Designing a minibinder for a Pseudoalteromonas GGDEF domain-containing protein

Target sequence: MKKRLQKTLRECIKHNKHLVLMMIDLDKFKPINDTYGHEAGDKVLIETAHRFKTLFHEQNDMCIRLGGDEFIVARQVNTFNKAATLEQATTLLKELQQQVSISNTKTCAVGASIGIAVAPTDGTELHELMHNGDKTLYHVKETGRGKVAFYDDIKN

Starting design, 66 residues: DKEEMELIRLILEVNYGVDPNSEEPYEEYLSEEERQQFKAFLSRQFGDLSEEDFDELLAEYREYIQ

This is the structural model for those sequences.
Amino acid sequence: MKKRLQKTLRECIKHNKHLVLMMIDLDKFKPINDTYGHEAGDKVLIETAHRFKTLFHEQNDMCIRLGGDEFIVARQVNTFNKAATLEQATTLLKELQQQVSISNTKTCAVGASIGIAVAPTDGTELHELMHNGDKTLYHVKETGRGKVAFYDDIKN
Amino acid sequence: DKEEMELIRLILEVNYGVDPNSEEPYEEYLSEEERQQFKAFLSRQFGDLSEEDFDELLAEYREYIQ
Repeated sequence: MKKRLQKTLRECIKHNKHLVLMMIDLDKFKPINDTYGHEAGDKVLIETAHRFKTLFHEQNDMCIRLGGDEFIVARQVNTFNKAATLEQATTLLKELQQQVSISNTKTCAVGASIGIAVAPTDGTELHELMHNGDKTLYHVKETGRGKVAFYDDIKN
Repeated sequence: DKEEMELIRLILEVNYGVDPNSEEPYEEYLSEEERQQFKAFLSRQFGDLSEEDFDELLAEYREYIQ
């Protein structure tokens, strides 16, 4: 996974493109198996993966589970448009927050929080970019959850 | 079938980080533990899979993505 992200970042820098990195936390994803069983966890995983790929299905898009409740979306763009990126991330947020049917009679919902860092502005090295995305995600979680923030808006 | 193959593709890409544009086999992305977890997942979806059934399903998938 990090090798793939690192290669993508280097290509963006080399070709004067931007890499939009969205760090996503689905705060109730991991314990679903313990609460509702493995079949429920499978249904949530499948639906969540569908939601990611429905919105980020282009060849230059990358949607990957980091582990636990954390996911990454990485999108290569020729030019960075903050308003368009916010709209995309807000749409993703709303989609991820929708109920998931886990049986004929039960649904569940996961919480979602999104922190965004953009190369090269917010970092040109992968560790730096991921760190700043994670700081942004932490800020979102501390300030109420359930929203999107850019590192550019929270940095000092 | 196609729905089954698309499910396999989805989980490999999102949960296991398989690059859909790479020529590297998806097996190189999975540790042995991850392979067993994936087999268990597919067994829950498609009914219990013998090791032979699992291998056949993956062979079908390899043809599907060509």

The site lies mainly on a helical stretch of the target that includes His38, Asp42, Leu45, Ile46, Ala49, His50 and Lys53, with Arg65 on a nearby strand and Arg4 near the start of the chain. The binder meets it with its first two helices and a loop between them. All structures and binding effects described here come from prediction, not from laboratory experiments. Each variant is made from, and compared with, the baseline, meaning the best design so far.

The first variant puts phenylalanine in place of Tyr16, a residue in the binder's first helix with no consistent target contact. Predicted binding is weaker, and the complex has no reliable placement. Only a hydroxyl has been removed, and the contacts do not explain why it matters.

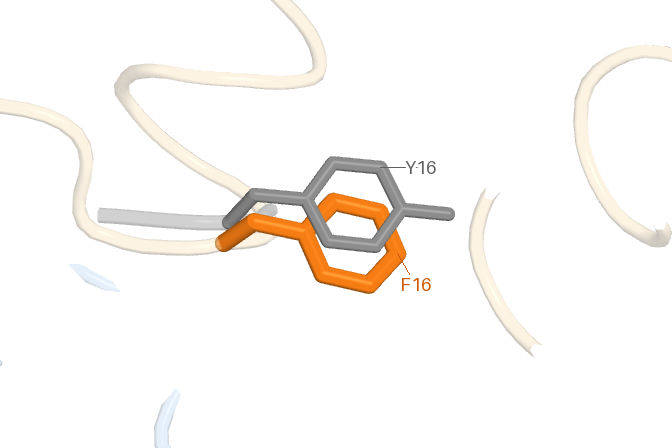
Phenylalanine in place of Tyr16, with no target residue near enough to draw; close-ups show old side chains in gray, new ones in orange and target residues in blue. Only one of the repeated predictions is pictured each time, with dashes for its possible hydrogen bonds; some don't hold up in repeat predictions, and the text doesn't count them.

Tryptophan in place of Glu13 alters a first-helix residue that forms a salt bridge with the target's Lys53. Predicted binding becomes much weaker, with no dependable binding mode. A bulky, neutral ring cannot pair with lysine's positive charge, which probably contributes.

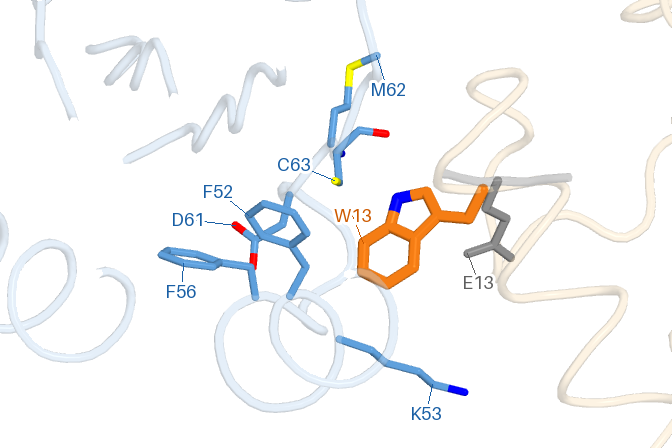
Tryptophan in place of Glu13, with target residues including Phe52, Lys53 and Phe56.

The next variant has phenylalanine in place of Leu10 and histidine in place of Asp19. Leu10, in the first helix, rests against the target's Ala49, His50 and Lys53, while Asp19, in the loop, makes a salt bridge with the target's Arg4. The pair gives much weaker predicted binding and an uncertain placement. The ring may crowd the helix, and histidine lacks the negative charge, so either could be responsible.

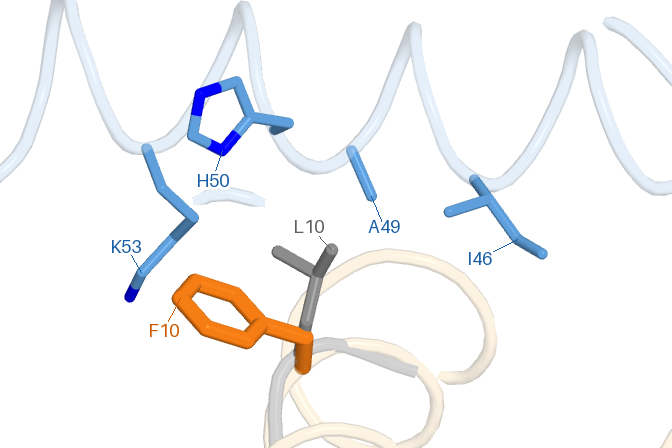
Phenylalanine in place of Leu10, with the target's Ile46, Ala49, His50 and Lys53.

Asparagine in place of Pro20 comes with methionine in place of Phe41. The loop proline only grazes the target's Arg4, and Phe41, in the second helix, lies against the target's Asp42 and Ile46. Predicted binding is weaker. Met41 keeps the same partners and Asn20 has none, but the binder's Ile11 and Asn15 leave the target's Leu45, and Asn15 loses its hydrogen bond to the target's Arg65. A few contacts form elsewhere. Losing proline may loosen the loop, though the two effects cannot be separated.

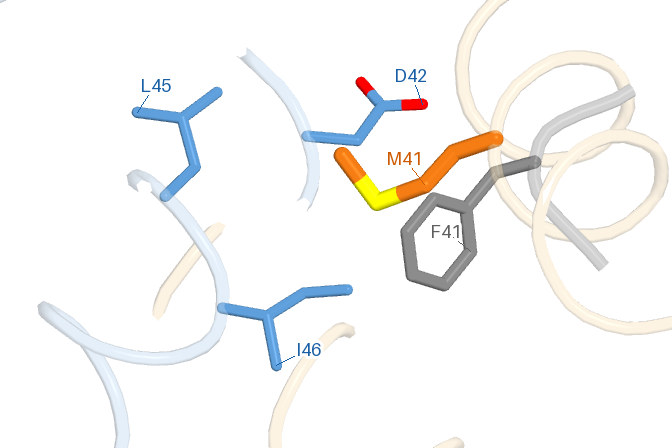
Methionine in place of Phe41, with the target's Asp42, Leu45 and Ile46.

Glutamate in place of the binder's Asp53 changes a third-helix position that has no regular contact with the target. Predicted binding is stronger, and this variant becomes the baseline. Glu53 also stays clear of the target, so the contacts offer no explanation. Glutamate generally suits helices better than aspartate and may steady the fold.

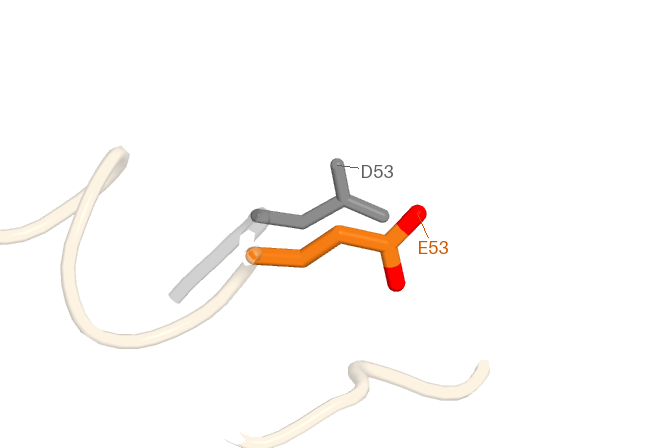
Glutamate in place of the binder's Asp53, with no target residue in drawing range.

Lysine in place of Val14 changes a first-helix residue that sits against the target's Ala49 and Lys53 and shares a backbone-to-backbone hydrogen bond with the target's Arg65. Much weaker predicted binding follows, and the binder's position becomes uncertain. A long, positive side chain probably fits poorly in a close, largely nonpolar spot beside another lysine.

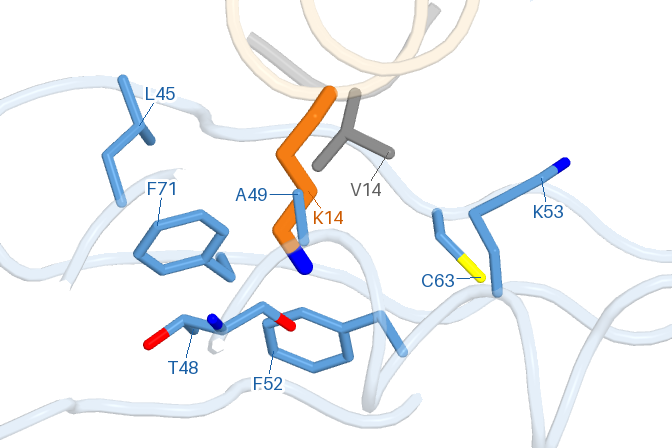
Lysine in place of Val14, overlaid on the earlier design's pose, with target residues including Ala49, Phe52, Lys53 and Phe71.

Another variant combines tyrosine in place of Asp19 with glutamine in place of Arg44. Asp19 pairs with the target's Arg4, and Arg44, in the second helix, touches the target's His38 and pairs with its Asp42. Predicted binding is far weaker, and no trustworthy arrangement emerges. Neither new residue is charged, so the loss of both salt bridges is a likely cause, with their shares unknown.

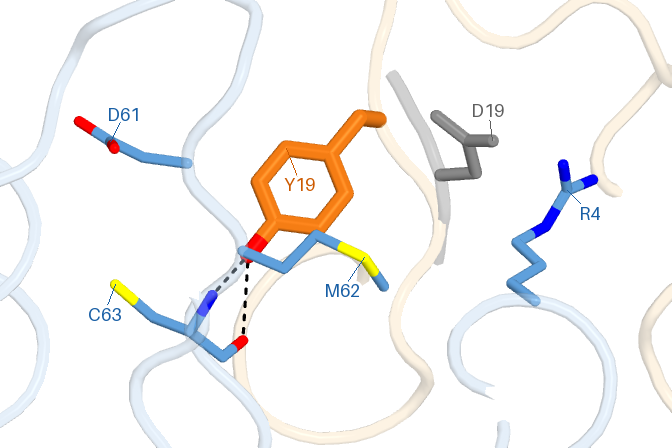
Tyrosine in place of Asp19, with the target's Arg4, Asp61, Met62 and Cys63.

Leucine in place of Glu13 and threonine in place of Asn15 both fall in the first helix. Glu13 pairs with the target's Lys53, while Asn15 touches the target's Leu45 and hydrogen bonds to its Arg65. Together they make predicted binding much weaker, leaving the placement unresolved. As with tryptophan, position 13 loses its charge, and the short, branched threonine may also fit poorly.

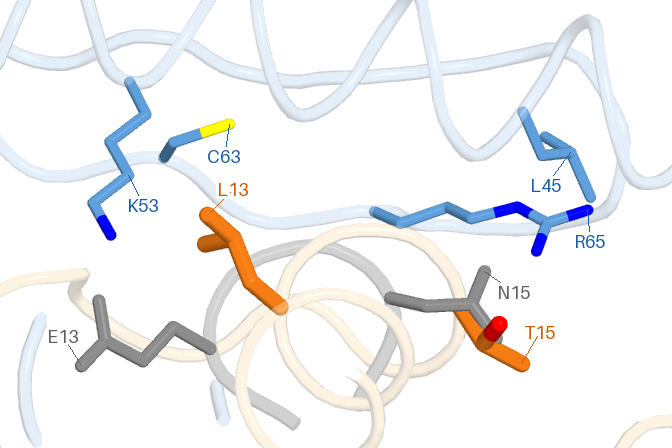
Threonine in place of Asn15 and leucine in place of Glu13, with the target's Leu45, Lys53, Cys63 and Arg65.

Methionine in place of Leu7, in the first helix, is paired with tyrosine in place of Phe41. Both original residues touch the target's Ile46, and Phe41 also meets its Asp42. Predicted binding is much weaker, without a reliable model of the complex. Tyrosine may push a polar hydroxyl into a nonpolar contact, but the methionine could also be the cause.

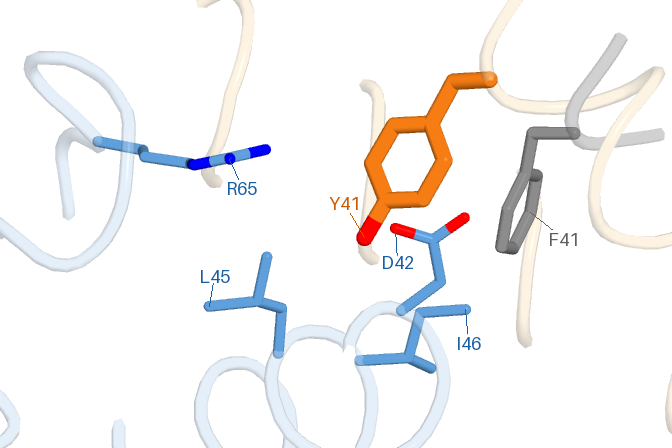
Tyrosine in place of Phe41, with the target's Asp42, Leu45, Ile46 and Arg65.

Next come tyrosine in place of Asn21, a loop residue that just brushes the target's Gln59, and alanine in place of Arg44, which meets the target's His38 and Asp42. The result is far weaker predicted binding and no settled placement. Alanine cannot keep the salt bridge to Asp42. This fits the earlier glutamine result, although both variants carry another substitution.

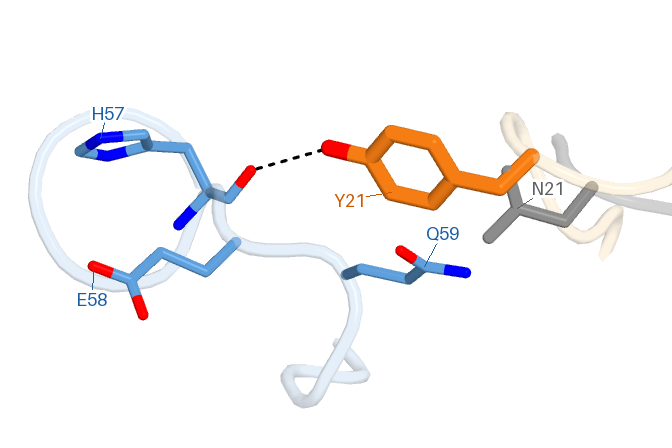
Tyrosine in place of Asn21, with the target's His57, Glu58 and Gln59.

Aspartate in place of Gly17 adds a side chain in the loop, where the glycine backbone hydrogen bonds to the target's Arg4. Predicted binding ends up much weaker. Asp17 touches the target's Met1 and Arg4 and hydrogen bonds to the backbone of its Lys3, while the first helix trades some packing on the target's Leu45 and Lys53 for other contacts. The turn may need a backbone shape that glycine adopts most easily, which the new contacts apparently cannot make up for.

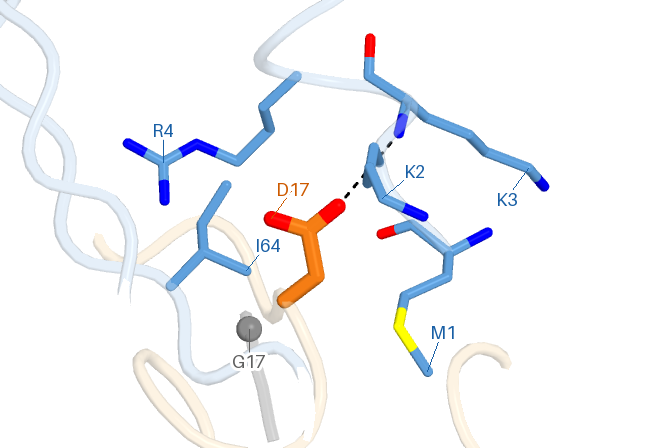
Aspartate in place of Gly17, with target residues including Met1, Lys3 and Arg4.

Leucine in place of Asn15 comes with methionine in place of Leu58. Asn15 meets the target's Leu45 and hydrogen bonds to its Arg65, whereas Leu58, in the third helix, has no lasting target contact. This variant has stronger predicted binding, and both substitutions join the baseline. Leu15 nestles against the target's Leu45, Arg65 and Phe71, and the binder's Val14 now reaches the target's Cys63 and Phe71, though a little packing is lost elsewhere. Covering this nonpolar patch plausibly outweighs the hydrogen bond. Met58 stays off the target, but an indirect contribution remains possible.

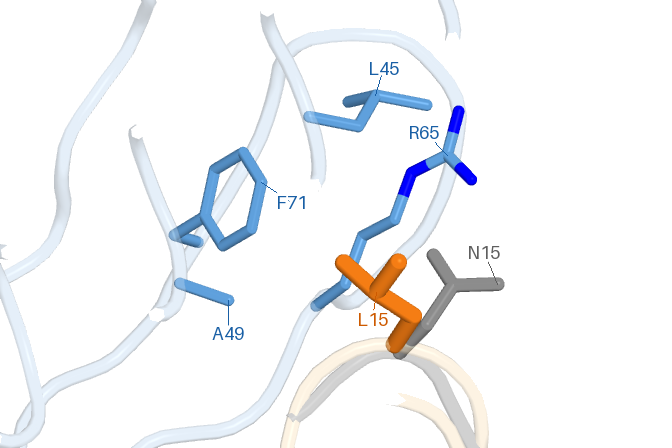
Leucine in place of Asn15, with the target's Leu45, Ala49, Arg65 and Phe71.

Alanine in place of Leu10 and asparagine in place of Ile11 alter neighbors that cover the target's Ala49, His50 and Lys53, and its Ile46, respectively. Predicted binding is much weaker, and the complex cannot be placed reliably. One side chain shrinks and the other turns polar, probably stripping hydrophobic packing from the first helix.

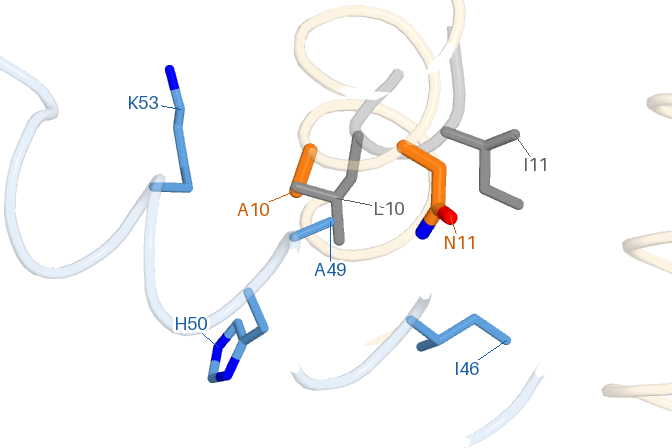
Alanine in place of Leu10 and asparagine in place of Ile11, with the target's Ile46, Ala49, His50 and Lys53.

Asparagine in place of Leu15 is combined with isoleucine in place of Phe38. Leu15 lies on the target's Leu45, Arg65 and Phe71, and Phe38, in the second helix, makes no consistent target contact. Predicted binding turns out far weaker. Asn15 touches only the target's Leu45, hydrogen bonding to its backbone, and the binder's Glu13 and Gly17 lose their bonds to the target's Lys53 and Arg4. Uncovering the nonpolar patch probably costs something, and Ile38, still off the target, may disturb the binder's own packing.

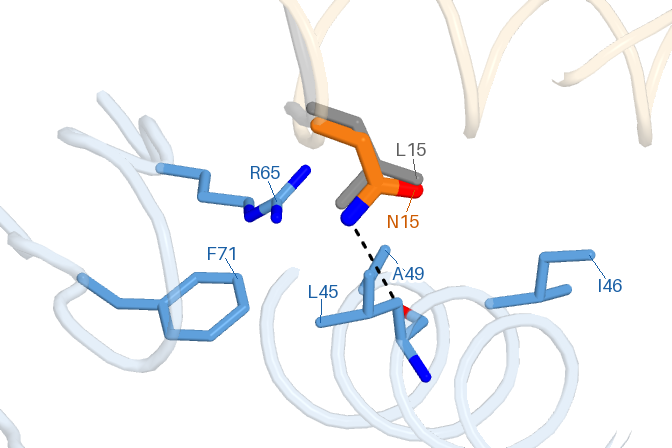
Asparagine in place of Leu15, with the target's Leu45, Ile46, Ala49, Arg65 and Phe71.

Leucine in place of Arg9, a first-helix residue with no regular target contact, accompanies methionine in place of Phe41, which lies on the target's Asp42 and Ile46. Predicted binding is stronger, and both substitutions are carried forward. Leu9 stays off the target, Met41 keeps the same partners, and the binder's Arg44 regains contact with the target's His38. Flexible methionine may let the second helix settle, but it also appears in the weaker variant with Asn20, so the gain may depend on Leu9 or the changed baseline.

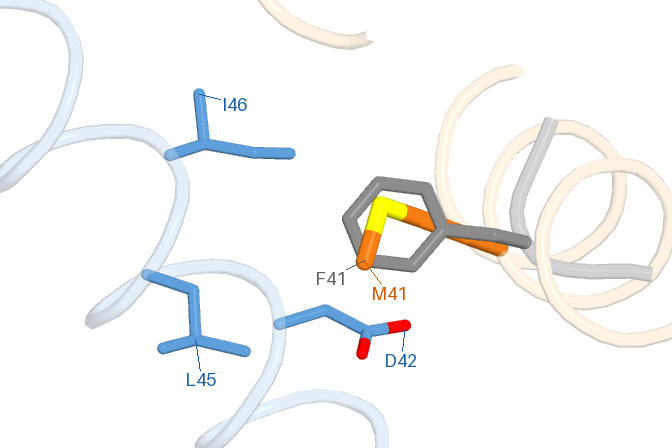
Methionine in place of Phe41, beside the target's Asp42, Leu45 and Ile46.

Glutamate in place of Leu10 is tried with asparagine in place of Leu15. The first leucine covers the target's Ala49, His50 and Lys53, and the second its Leu45, Ala49, Arg65 and Phe71. Weaker predicted binding results. Glu10 hydrogen bonds to the target's His50 and still touches its Lys53, while Asn15 keeps only the target's Leu45, bonding to its backbone. Both leave Ala49, suggesting that the hydrogen bonds do not repay the lost nonpolar packing.

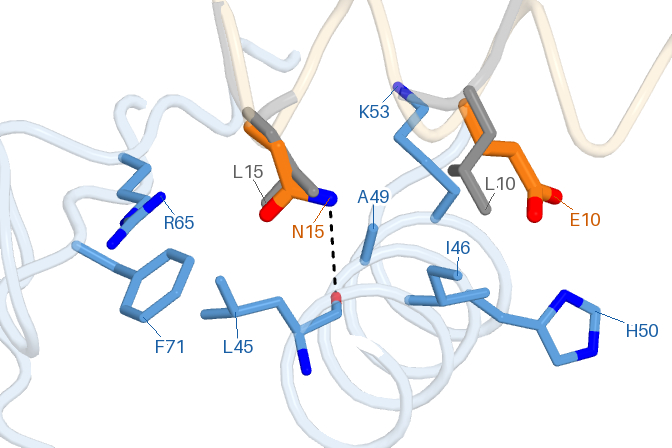
Asparagine in place of Leu15 and glutamate in place of Leu10, with target residues including Leu45, Ala49, His50 and Phe71.

Glutamate in place of Arg62 reverses a charge in the third helix, at a position without consistent target contact. Predicted binding is essentially unchanged, and the baseline stays. Glu62 also stays away from the target, which probably explains the indifference.

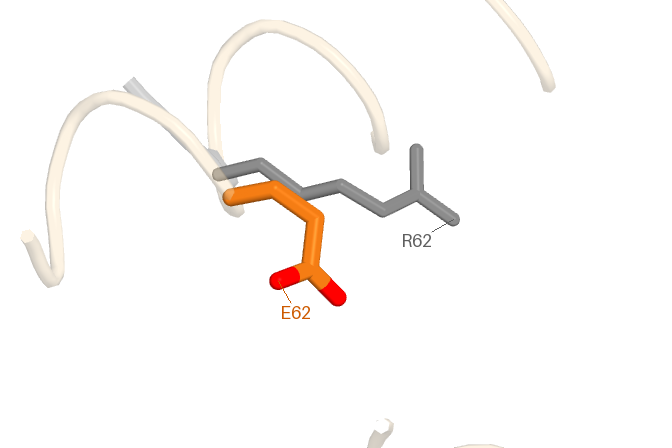
Glutamate in place of Arg62, with no target residue near enough to draw.

Arginine in place of Lys2, in the first helix, comes with tryptophan in place of Tyr26, in the loop. Neither original residue has a regular target contact. Predicted binding stays about the same, and the baseline is kept. The new residues also remain off the target and preserve the positive and aromatic character of the old ones.

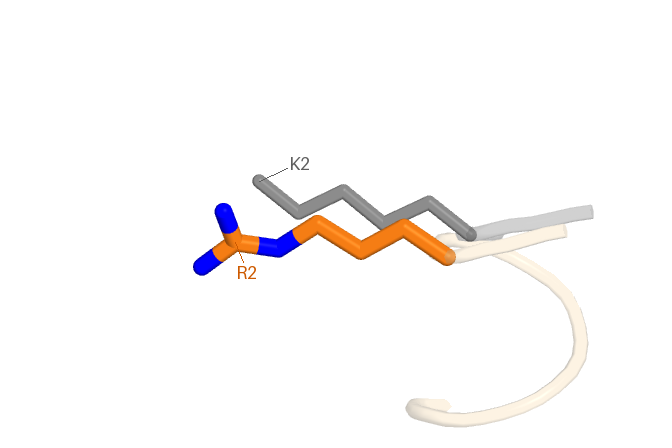
Arginine in place of Lys2, with no target residue in drawing range.

The best design carries Leu9, Leu15, Met41, Glu53 and Met58. Its predicted binding is much stronger than the starting design's, and its interface is modelled with confidence.

Final sequence: DKEEMELILLILEVLYGVDPNSEEPYEEYLSEEERQQFKAMLSRQFGDLSEEEFDELMAEYREYIQ

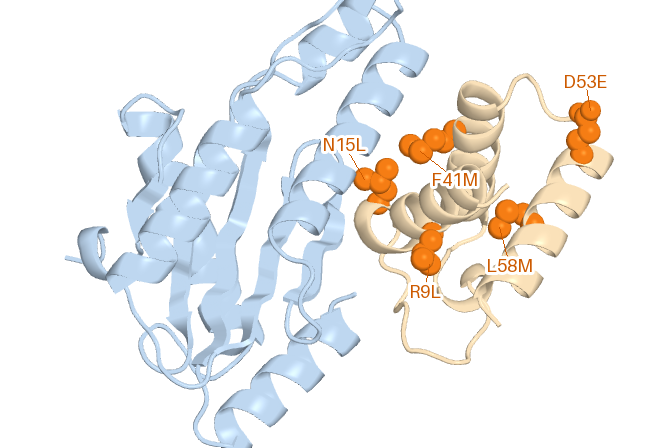
The final complex, with the target in pale blue, the binder in pale orange and side chains that differ from the start as orange spheres.

Against this target, the predictions favor a nonpolar face on the binder's first helix: Leu10 over the target's Ala49 and His50, Ile11 on its Ile46, compact Val14 with a backbone bond to its Arg65, and Leu15 against its Leu45 and Phe71. The binder's Met41 covers Ile46 from the second helix. Around this core, they favor complementary charges, with the binder's Glu13, Asp19 and Arg44 facing the target's Lys53, Arg4 and Asp42, respectively. Away from the interface, they favor keeping the binder's Tyr16 and Glu53. The changes to avoid are lysine at 14, aspartate in place of Gly17, polar residues on the nonpolar face and loss of the salt bridges, with the caveat that much of this evidence comes from paired substitutions.